Client: The target is the transcriptional repressor NrdR, with this sequence: MKCPFCGYSESKVVDSRSTEDNMAIRRRRECLECSKRYTTYEKVEDIPILVIKKDSSREFFDKSKVINGLIKSCEKRPVSRQQIEDIASDVEKSISNQMVTEVKSDAIGEMVMEKLKEIDEIAYVRFASVYRQFKDINTFMEEILNLVNKK

The starting design is an 81-residue minibinder: MKRKNYDEDDINPFTMAEGYAFEAKMVYKKAKKEGMKKQAKRAKKIIKVLEKALRDGDENIQDIGDKAMEKLVPVIVEMMQ

Co-folded model of the target and the binder:
């Protein structure tokens, strides 16, 4: 690493510790040429993900929008705030693990719906109706019958 | 409720009601095609209530949507018997 004082390219680490938020490693370095000390921070590289909307516009992925949509879908349902936050976090992890720079909004919706269906089928139907997942009448009516026949 | 800052992929009470209206229209078309006059009339009424609330930006759209779906369920059940 280039010394900020003399420009020499090599240093030694004399101390390392996590920052208070555990989001970075703070390192104290000593230049091997001029012996002056300086601090560096090591962070995980943050690669932003773009969401491709139905109108082909792009916006950055925002976990808070997923959470807000789930809050609305789960209104008056026995679904905890923690369960909602866990769904949104799992979706974020799934997108990050694909190691892509862009993802379609429909794909995000499908990930959310799969997880939500496991938790509350009524909230799932509300969510699915927004994305118009039920594009044909037979699919829709079958899902409604499944809800009615649920024991 | 804020209509500003909504986009078509965001989930909110208005986009939910739009989805319900789409689904109610599918039920109406099927009921009408199969000669199920009572079910078609009930579905049409649900559509009208939803579309009015959507046009008006009704603050109670979440409750209106929920009640609309509650009324649509028995229509579907009757059509599939």
């Amino acid at each position: 690493m280039k010394c900020p004082f003399c420009g020499y390219s090599e240093s030694k680490v004399v101390d390392s510790r996590s920052t208070e938020d555990n989001m970075a490693i703070r390192r104290r370095r000593e230049c091997l040429e001029c012996s002056k000390r300086y601090t560096t921070y090591e962070k995980v590289e943050d690669i932003p993900i773009l969401v491709i909307k139905k109108d082909s516009s792009r916006e950055f992925f925002d976990k808070s929008k997923v959470i807000n949509g789930l809050i609305k879908s789960c209104e008056k349902r026995p679904v905890s705030r923690q369960q909602i936050e866990d769904i949104a976090s799992d979706v974020e992890k799934s997108i990050s693990n694909q190691m892509v720079t862009e993802v379609k909004s429909d794909a995000i919706g499908e990930m959310v719906m799969e997880k939500l269906k496991e938790i509350d089928e009524i909230a799932y139907v509300r969510f699915a109706s927004v994305y118009r997942q039920f594009k044909d009448i037979n699919t829709f009516m079958e899902e409604i019958l499944n809800l009615v026949n649920k024991k | 409720m804020k209509r500003k800052n909504y986009d078509e992929d965001d989930i909110n009470p208005f986009t939910m009601a739009e989805g319900y209206a789409f689904e109610a229209k599918m039920v109406y078309k099927k009921a009408k095609k199969e000669g199920m006059k009572k079910q078609a009339k009930r579905a049409k009424k649900i559509i009208k209530v939803l579309e009015k609330a959507l046009r008006d930006g009704d603050e109670n759209i979440q409750d209106i949507g929920d009640k609309a779906m509650e009324k649509l369920v028995p229509v579907i059940v009757e059509m599939m018997q």

Where does it sit?

Consultant: The binder's N-terminal loop lies near the target's Lys53, Lys65, Phe127 and Tyr131. Its helix 1 runs past the target's Ser129 and Val130, and helix 3 covers a hydrophobic stretch of target helix bearing Phe140, Met141 and Ile144. All structures and changes in binding here are predictions, not measurements. Each variant is compared with the parent, the best design so far.

Client: Is p.Asp7Glu + p.Gln62Leu likely to make the binder stickier?

Consultant: Yes, it is predicted to be far stickier, and becomes the parent. In helix 3, Gln62 touches only the target's Glu75, whereas Leu62 also reaches Lys76 and Arg126, whose aliphatic stems may suit leucine. In the loop, Glu7 rests against the target's Lys65 but gives up aspartate's salt bridges to Lys53 and Lys65. The whole pose shifts, and neither mutation can be credited alone.

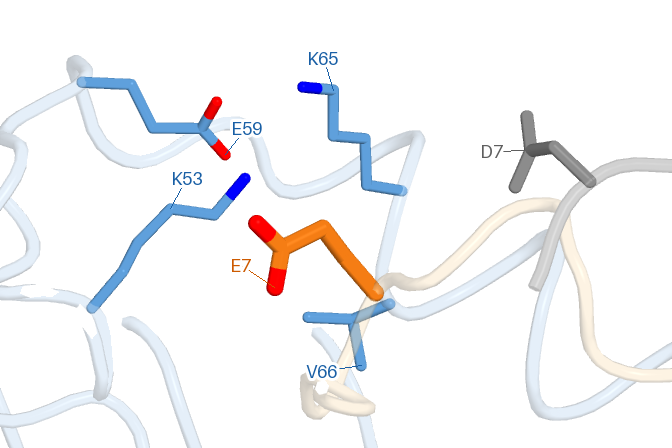
p.Asp7Glu, with the old binder laid onto the new pose: old side chain gray, new one orange, and target Lys53, Glu59 and Lys65 blue. Throughout, dashed lines are the polar contacts of just the one model drawn; only those that persist from model to model count as bonds in the text.

Client: Does p.Glu23Leu weaken binding?

Consultant: Yes, predicted binding drops sharply. Glu23, in binder helix 1, hydrogen-bonds to the target's Ser129 and lies against Phe140. Leucine touches both but cannot form that bond, which probably explains the loss.

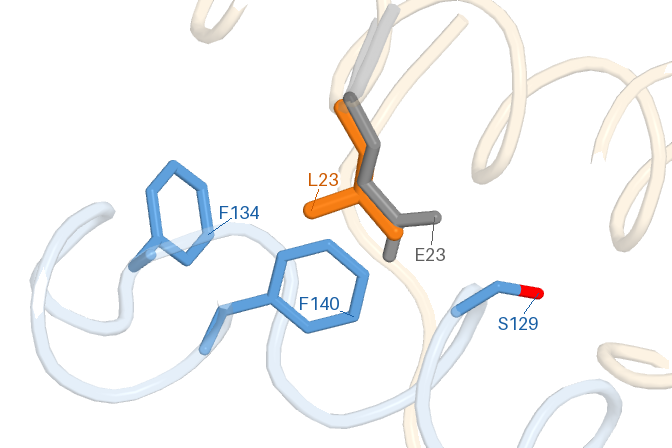
p.Glu23Leu beside target Ser129, Phe134 and Phe140.

Client: Would p.Met26Gln help or hurt the interaction?

Consultant: It is predicted to hurt badly. Met26, in helix 1, nestles against the target's Phe134 and Ile137; glutamine keeps only Ile137. The binder's Glu23 also loses its bond to target Ser129, so the damage may spread beyond the mutated position.

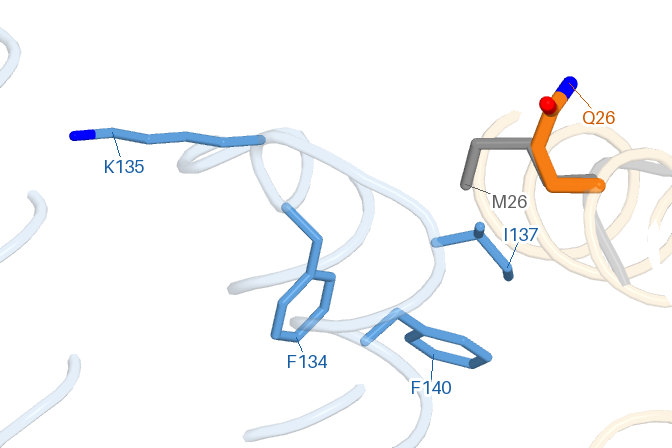
p.Met26Gln beside target Phe134, Ile137 and Phe140.

Client: Is p.Glu7Asp + p.Met16Gln likely to make it stickier?

Consultant: No, it is expected to be far less sticky. Asp7 regains a salt bridge to the target's Lys53, but binder residues 3 to 5 lose contacts. In helix 1, Gln16 touches the target's Arg126 and Val130 just as methionine does. A polar amide may suit that surface poorly, but the two effects cannot be separated.

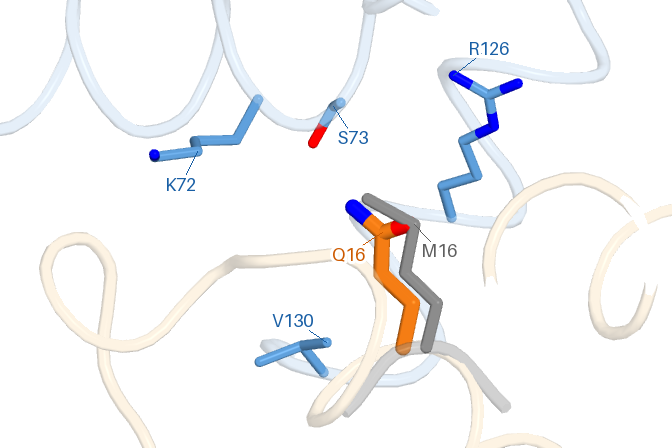
p.Met16Gln beside target Lys72, Arg126 and Val130.

Client: Does p.Glu23Ala weaken binding?

Consultant: Yes, greatly, in the prediction. Alanine contacts the target's Phe134 and Phe140 but leaves Ser129 altogether. Small and large nonpolar replacements both fare poorly, which points to the missing polar group more than to size.

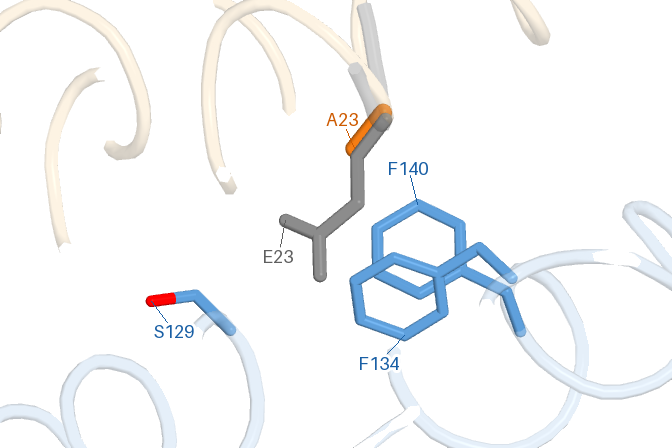
p.Glu23Ala beside target Ser129, Phe134 and Phe140.

Client: Would p.Pro13Gln + p.Ile76Phe help or hurt?

Consultant: Hurt, and severely, by prediction. In the parent, Pro13 of helix 1 only grazes the target's Glu75, while Ile76 of helix 3 fits among target Phe140, Met141 and Ile144. The variant cannot be placed reliably, so there are no new contacts to read. The ring might crowd that patch, or losing proline might alter the start of helix 1.

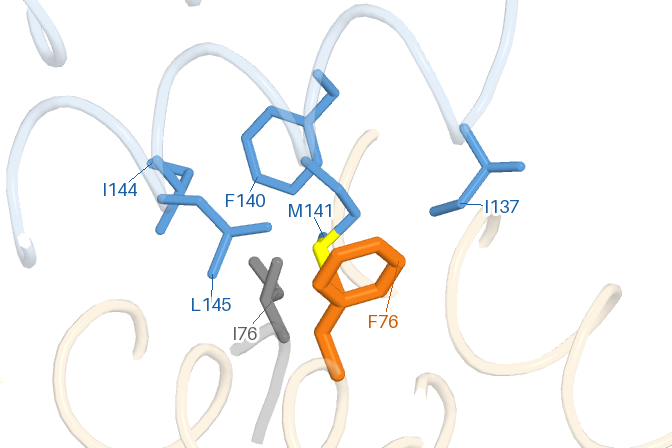
p.Ile76Phe with target Phe140, Met141 and Ile144.

Client: Is p.Met26Gly likely to make it stickier?

Consultant: No, it is predicted to be less sticky. Glycine loses the target's Phe134 and hardly reaches Ile137, and the bond from binder Glu23 to target Ser129 disappears again. Methionine may help seat this part of the helix. The contacts don't explain why glycine costs less than glutamine.

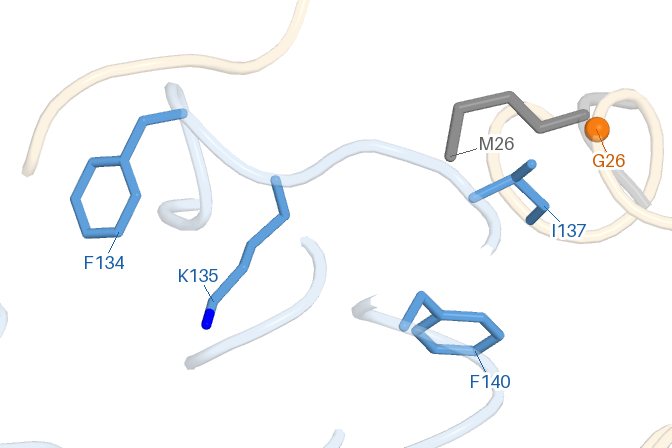
p.Met26Gly beside target Phe134, Ile137 and Phe140.

Client: Does p.Met16Leu weaken binding?

Consultant: Yes, the predicted loss is large. Met16 lies across the target's Arg126 and Val130, and with leucine no dependable binding arrangement emerges. Both are hydrophobic, so shape is the plausible cause: a branched side chain may not fit where flexible methionine does.

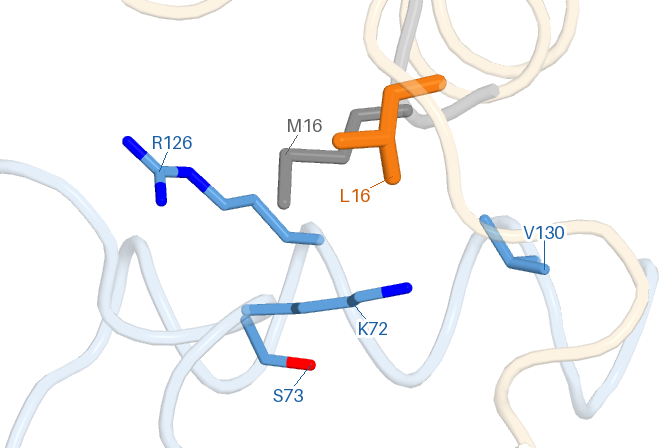
p.Met16Leu with target Lys72, Arg126 and Val130.

Client: Would p.Glu23Gln help or hurt?

Consultant: It is expected to hurt, though less than leucine or alanine. Gln23 still touches the target's Ser129 and Phe140, but loses the hydrogen bond, while binder Met16 gains a backbone bond to that serine. Glutamate's carboxylate is probably the better acceptor here.

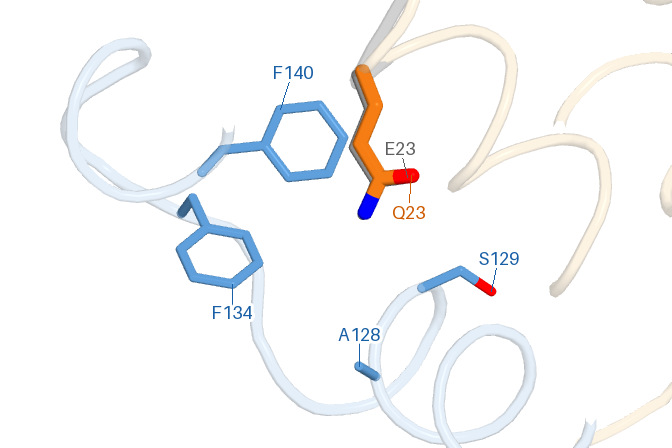
p.Glu23Gln beside target Ser129, Phe134 and Phe140.

Client: Is p.Met16Ala + p.Phe22Trp likely to make it stickier?

Consultant: No, predicted binding is about unchanged, so the parent stays. Ala16 keeps the target's Arg126 but loses Val130. Further along helix 1, Phe22 only brushes target Gln133 and Phe134, whereas Trp22 hydrogen-bonds to the latter's backbone. The binder's loop also rearranges its contacts. A gain may offset a loss, or both mutations may matter little.

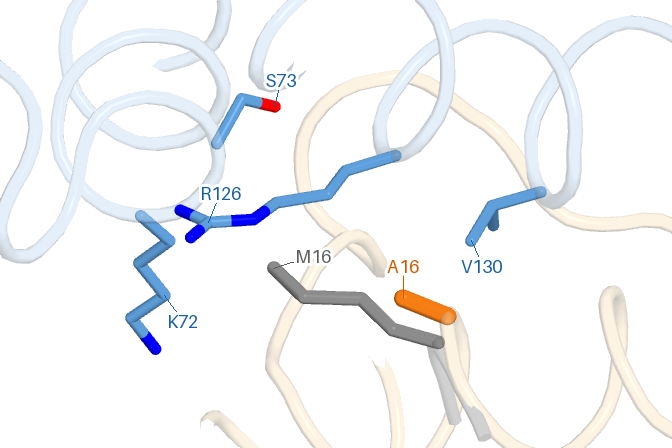
p.Met16Ala beside target Lys72, Arg126 and Val130.

Client: Does p.Glu8Ile weaken binding?

Consultant: No, it is predicted to strengthen it, and this variant becomes the parent. Glu8, in the loop, has no lasting contact with the target. Ile8 tucks against the target's Val66, Phe127 and Tyr131, and binder Tyr6 gains a backbone hydrogen bond to target Lys54. Isoleucine probably anchors the loop on a hydrophobic patch where a charge would be costly to bury.

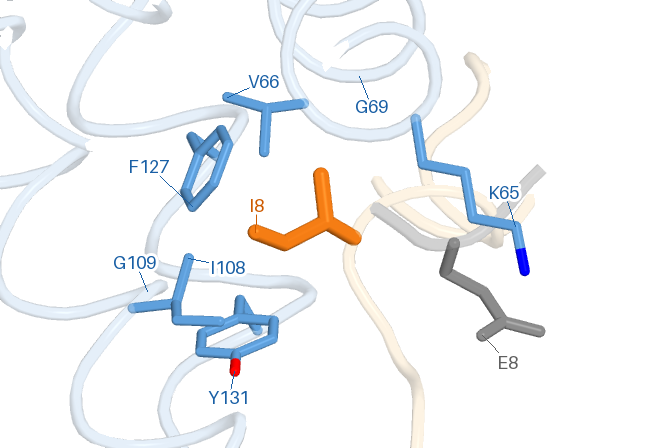
p.Glu8Ile beside target Val66, Phe127 and Tyr131.

Client: Would p.Ile11Ser help or hurt?

Consultant: The prediction is that it hurts. The loop's Ile11 leans on the target's Phe127 and Val130, which serine merely skims. Binder Asp9 also loses its salt bridge to target Lys65. The binder's Ile8 picks up contacts, but apparently too little to replace the lost hydrophobic cover.

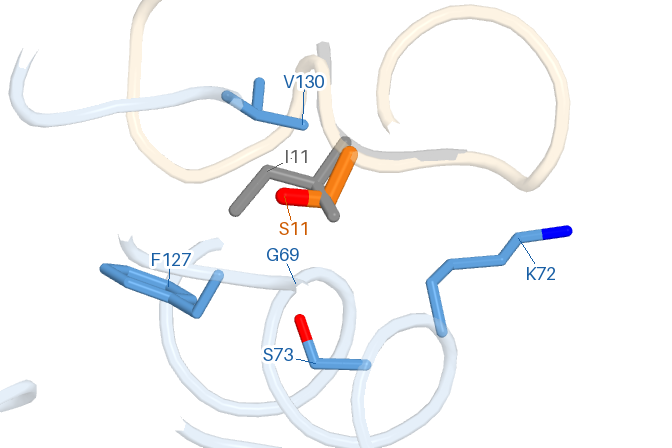
p.Ile11Ser beside target Gly69, Phe127 and Val130.

Client: Is p.Ile11Ser + p.Met26Glu likely to make it stickier?

Consultant: No, it is computed to be far less sticky. Ser11 again makes only glancing contact, but the pair fares worse than serine alone, implicating Glu26. That residue still touches the target's Ile137, yet binder Glu23 loses its bond to target Ser129. A charge may be unwelcome on this nonpolar surface, and may repel Glu23 one turn away.

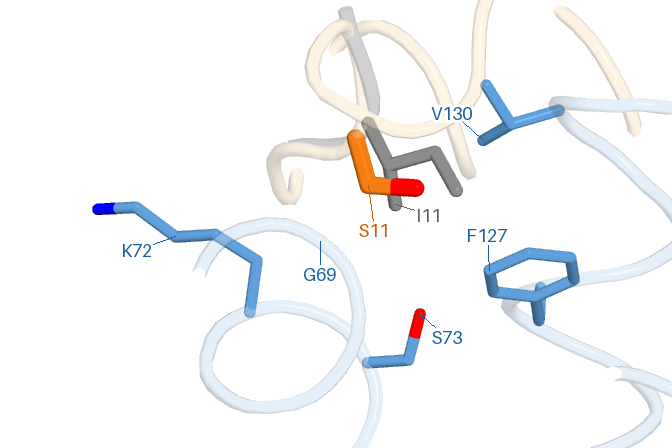
p.Ile11Ser with target Lys72, Ser73, Phe127 and Val130.

Client: Does p.Ile76Thr weaken binding?

Consultant: No, modelled binding looks unaffected, and the parent keeps isoleucine. Thr76 holds the target's Met141 and Ile144 but lets go of Phe140, which the binder's Met26 and Val27 now cover. Threonine's similar branched shape and that compensation may explain the tolerance.

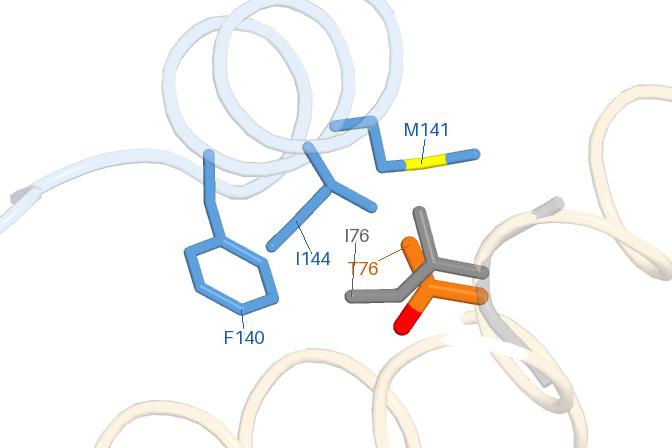
p.Ile76Thr beside target Phe140, Met141 and Ile144.

Client: Would p.Tyr20Glu + p.Val73Trp help or hurt?

Consultant: It is predicted to hurt a great deal. Tyr20, in helix 1, rests on the target's Arg126 and Ser129, which glutamate scarcely reaches. In helix 3, Trp73 keeps valine's contact with target Ile144 and adds Val125, Leu147 and Val148, while binder Met69 loses its contact with that Val125. Either the missing ring at position 20 or crowding at 73 could be responsible.

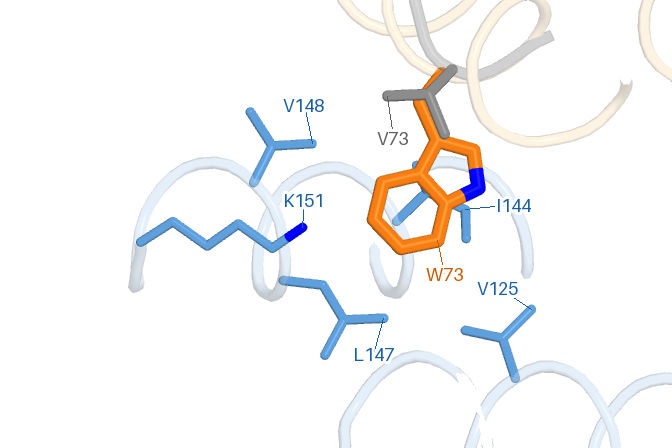
p.Val73Trp beside target Val125, Ile144, Leu147 and Val148.

Client: Is p.Tyr20Phe likely to make it stickier?

Consultant: No, it is predicted to be much the same, and is not carried forward. Phe20 keeps the target's Arg126 and Ser129 and adds Val125, while binder Met16 and Leu62 give up some contact. The tyrosine hydroxyl seems dispensable.

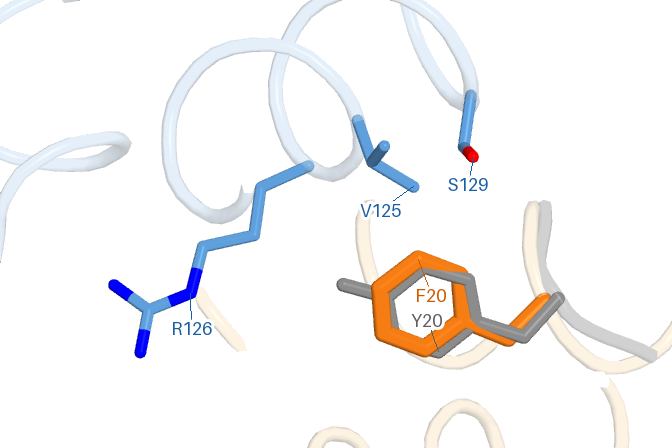
p.Tyr20Phe beside target Val125, Arg126 and Ser129.

Client: Does p.Asn5His + p.Asp66Lys weaken binding?

Consultant: Yes, predicted binding falls steeply. In the parent, the loop's Asn5 touches the target's Lys54, and Asp66 of helix 3 forms a salt bridge with target Arg126. The variant has no trustworthy placement. Lysine would probably turn that attraction into repulsion, though histidine may contribute too.

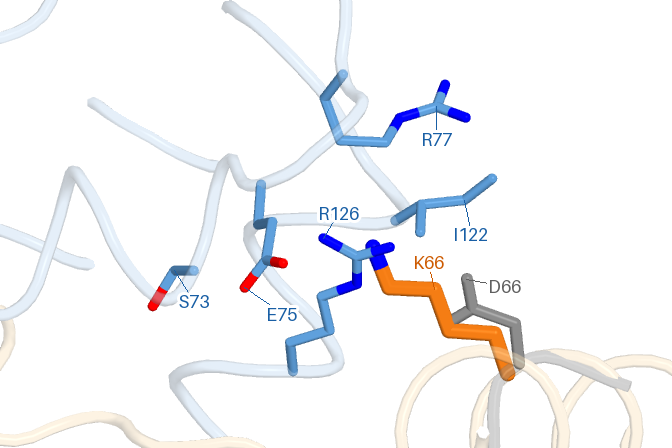
p.Asp66Lys, with the variant laid onto the parent's pose, near target Glu75, Arg77 and Arg126.

Client: Which design comes out best overall?

Consultant: The one carrying p.Asp7Glu + p.Glu8Ile + p.Gln62Leu. It is predicted to bind far better than the start, with a confidently modelled interface.

Its sequence is: MKRKNYEIDDINPFTMAEGYAFEAKMVYKKAKKEGMKKQAKRAKKIIKVLEKALRDGDENILDIGDKAMEKLVPVIVEMMQ

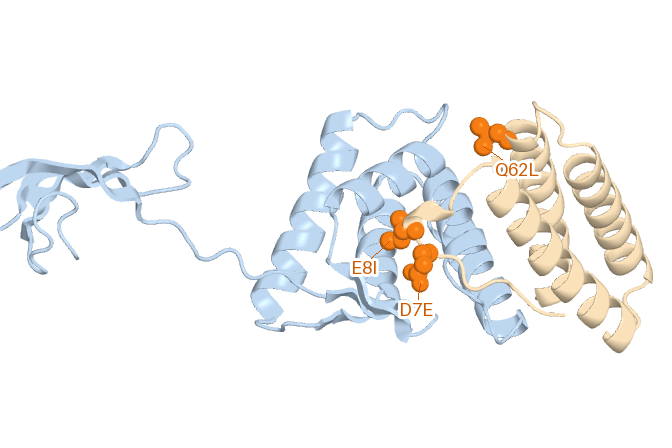
The final complex, with the target pale blue, the binder pale orange, and the side chains that differ from the start as orange spheres.

Client: So what does this target want from a binder?

Consultant: The predictions favor hydrophobic side chains at binder loop positions 8 and 11, around the target's Phe127. In helix 1 they favor Glu23, bonded to target Ser129, with Met26 nearby; every replacement tried at either position loses that bond. Position 20 accepts tyrosine or phenylalanine. Position 16 prefers methionine to leucine, though alanine is tolerated alongside Trp22.

In helix 3, they favor Leu62, introduced only together with Glu7, and suggest keeping Asp66 opposite the target's Arg126. Nonpolar binder residues at 73, 76, 77 and 80 cover the target helix from Phe140 to Val148, although threonine serves at 76.

They argue against shrinking binder position 11 to serine, or putting a polar residue or glycine at 26. Large aromatics at 73 or 76, glutamine at 16, glutamate at 20 and lysine at 66 also look risky, but that evidence comes only from paired mutations.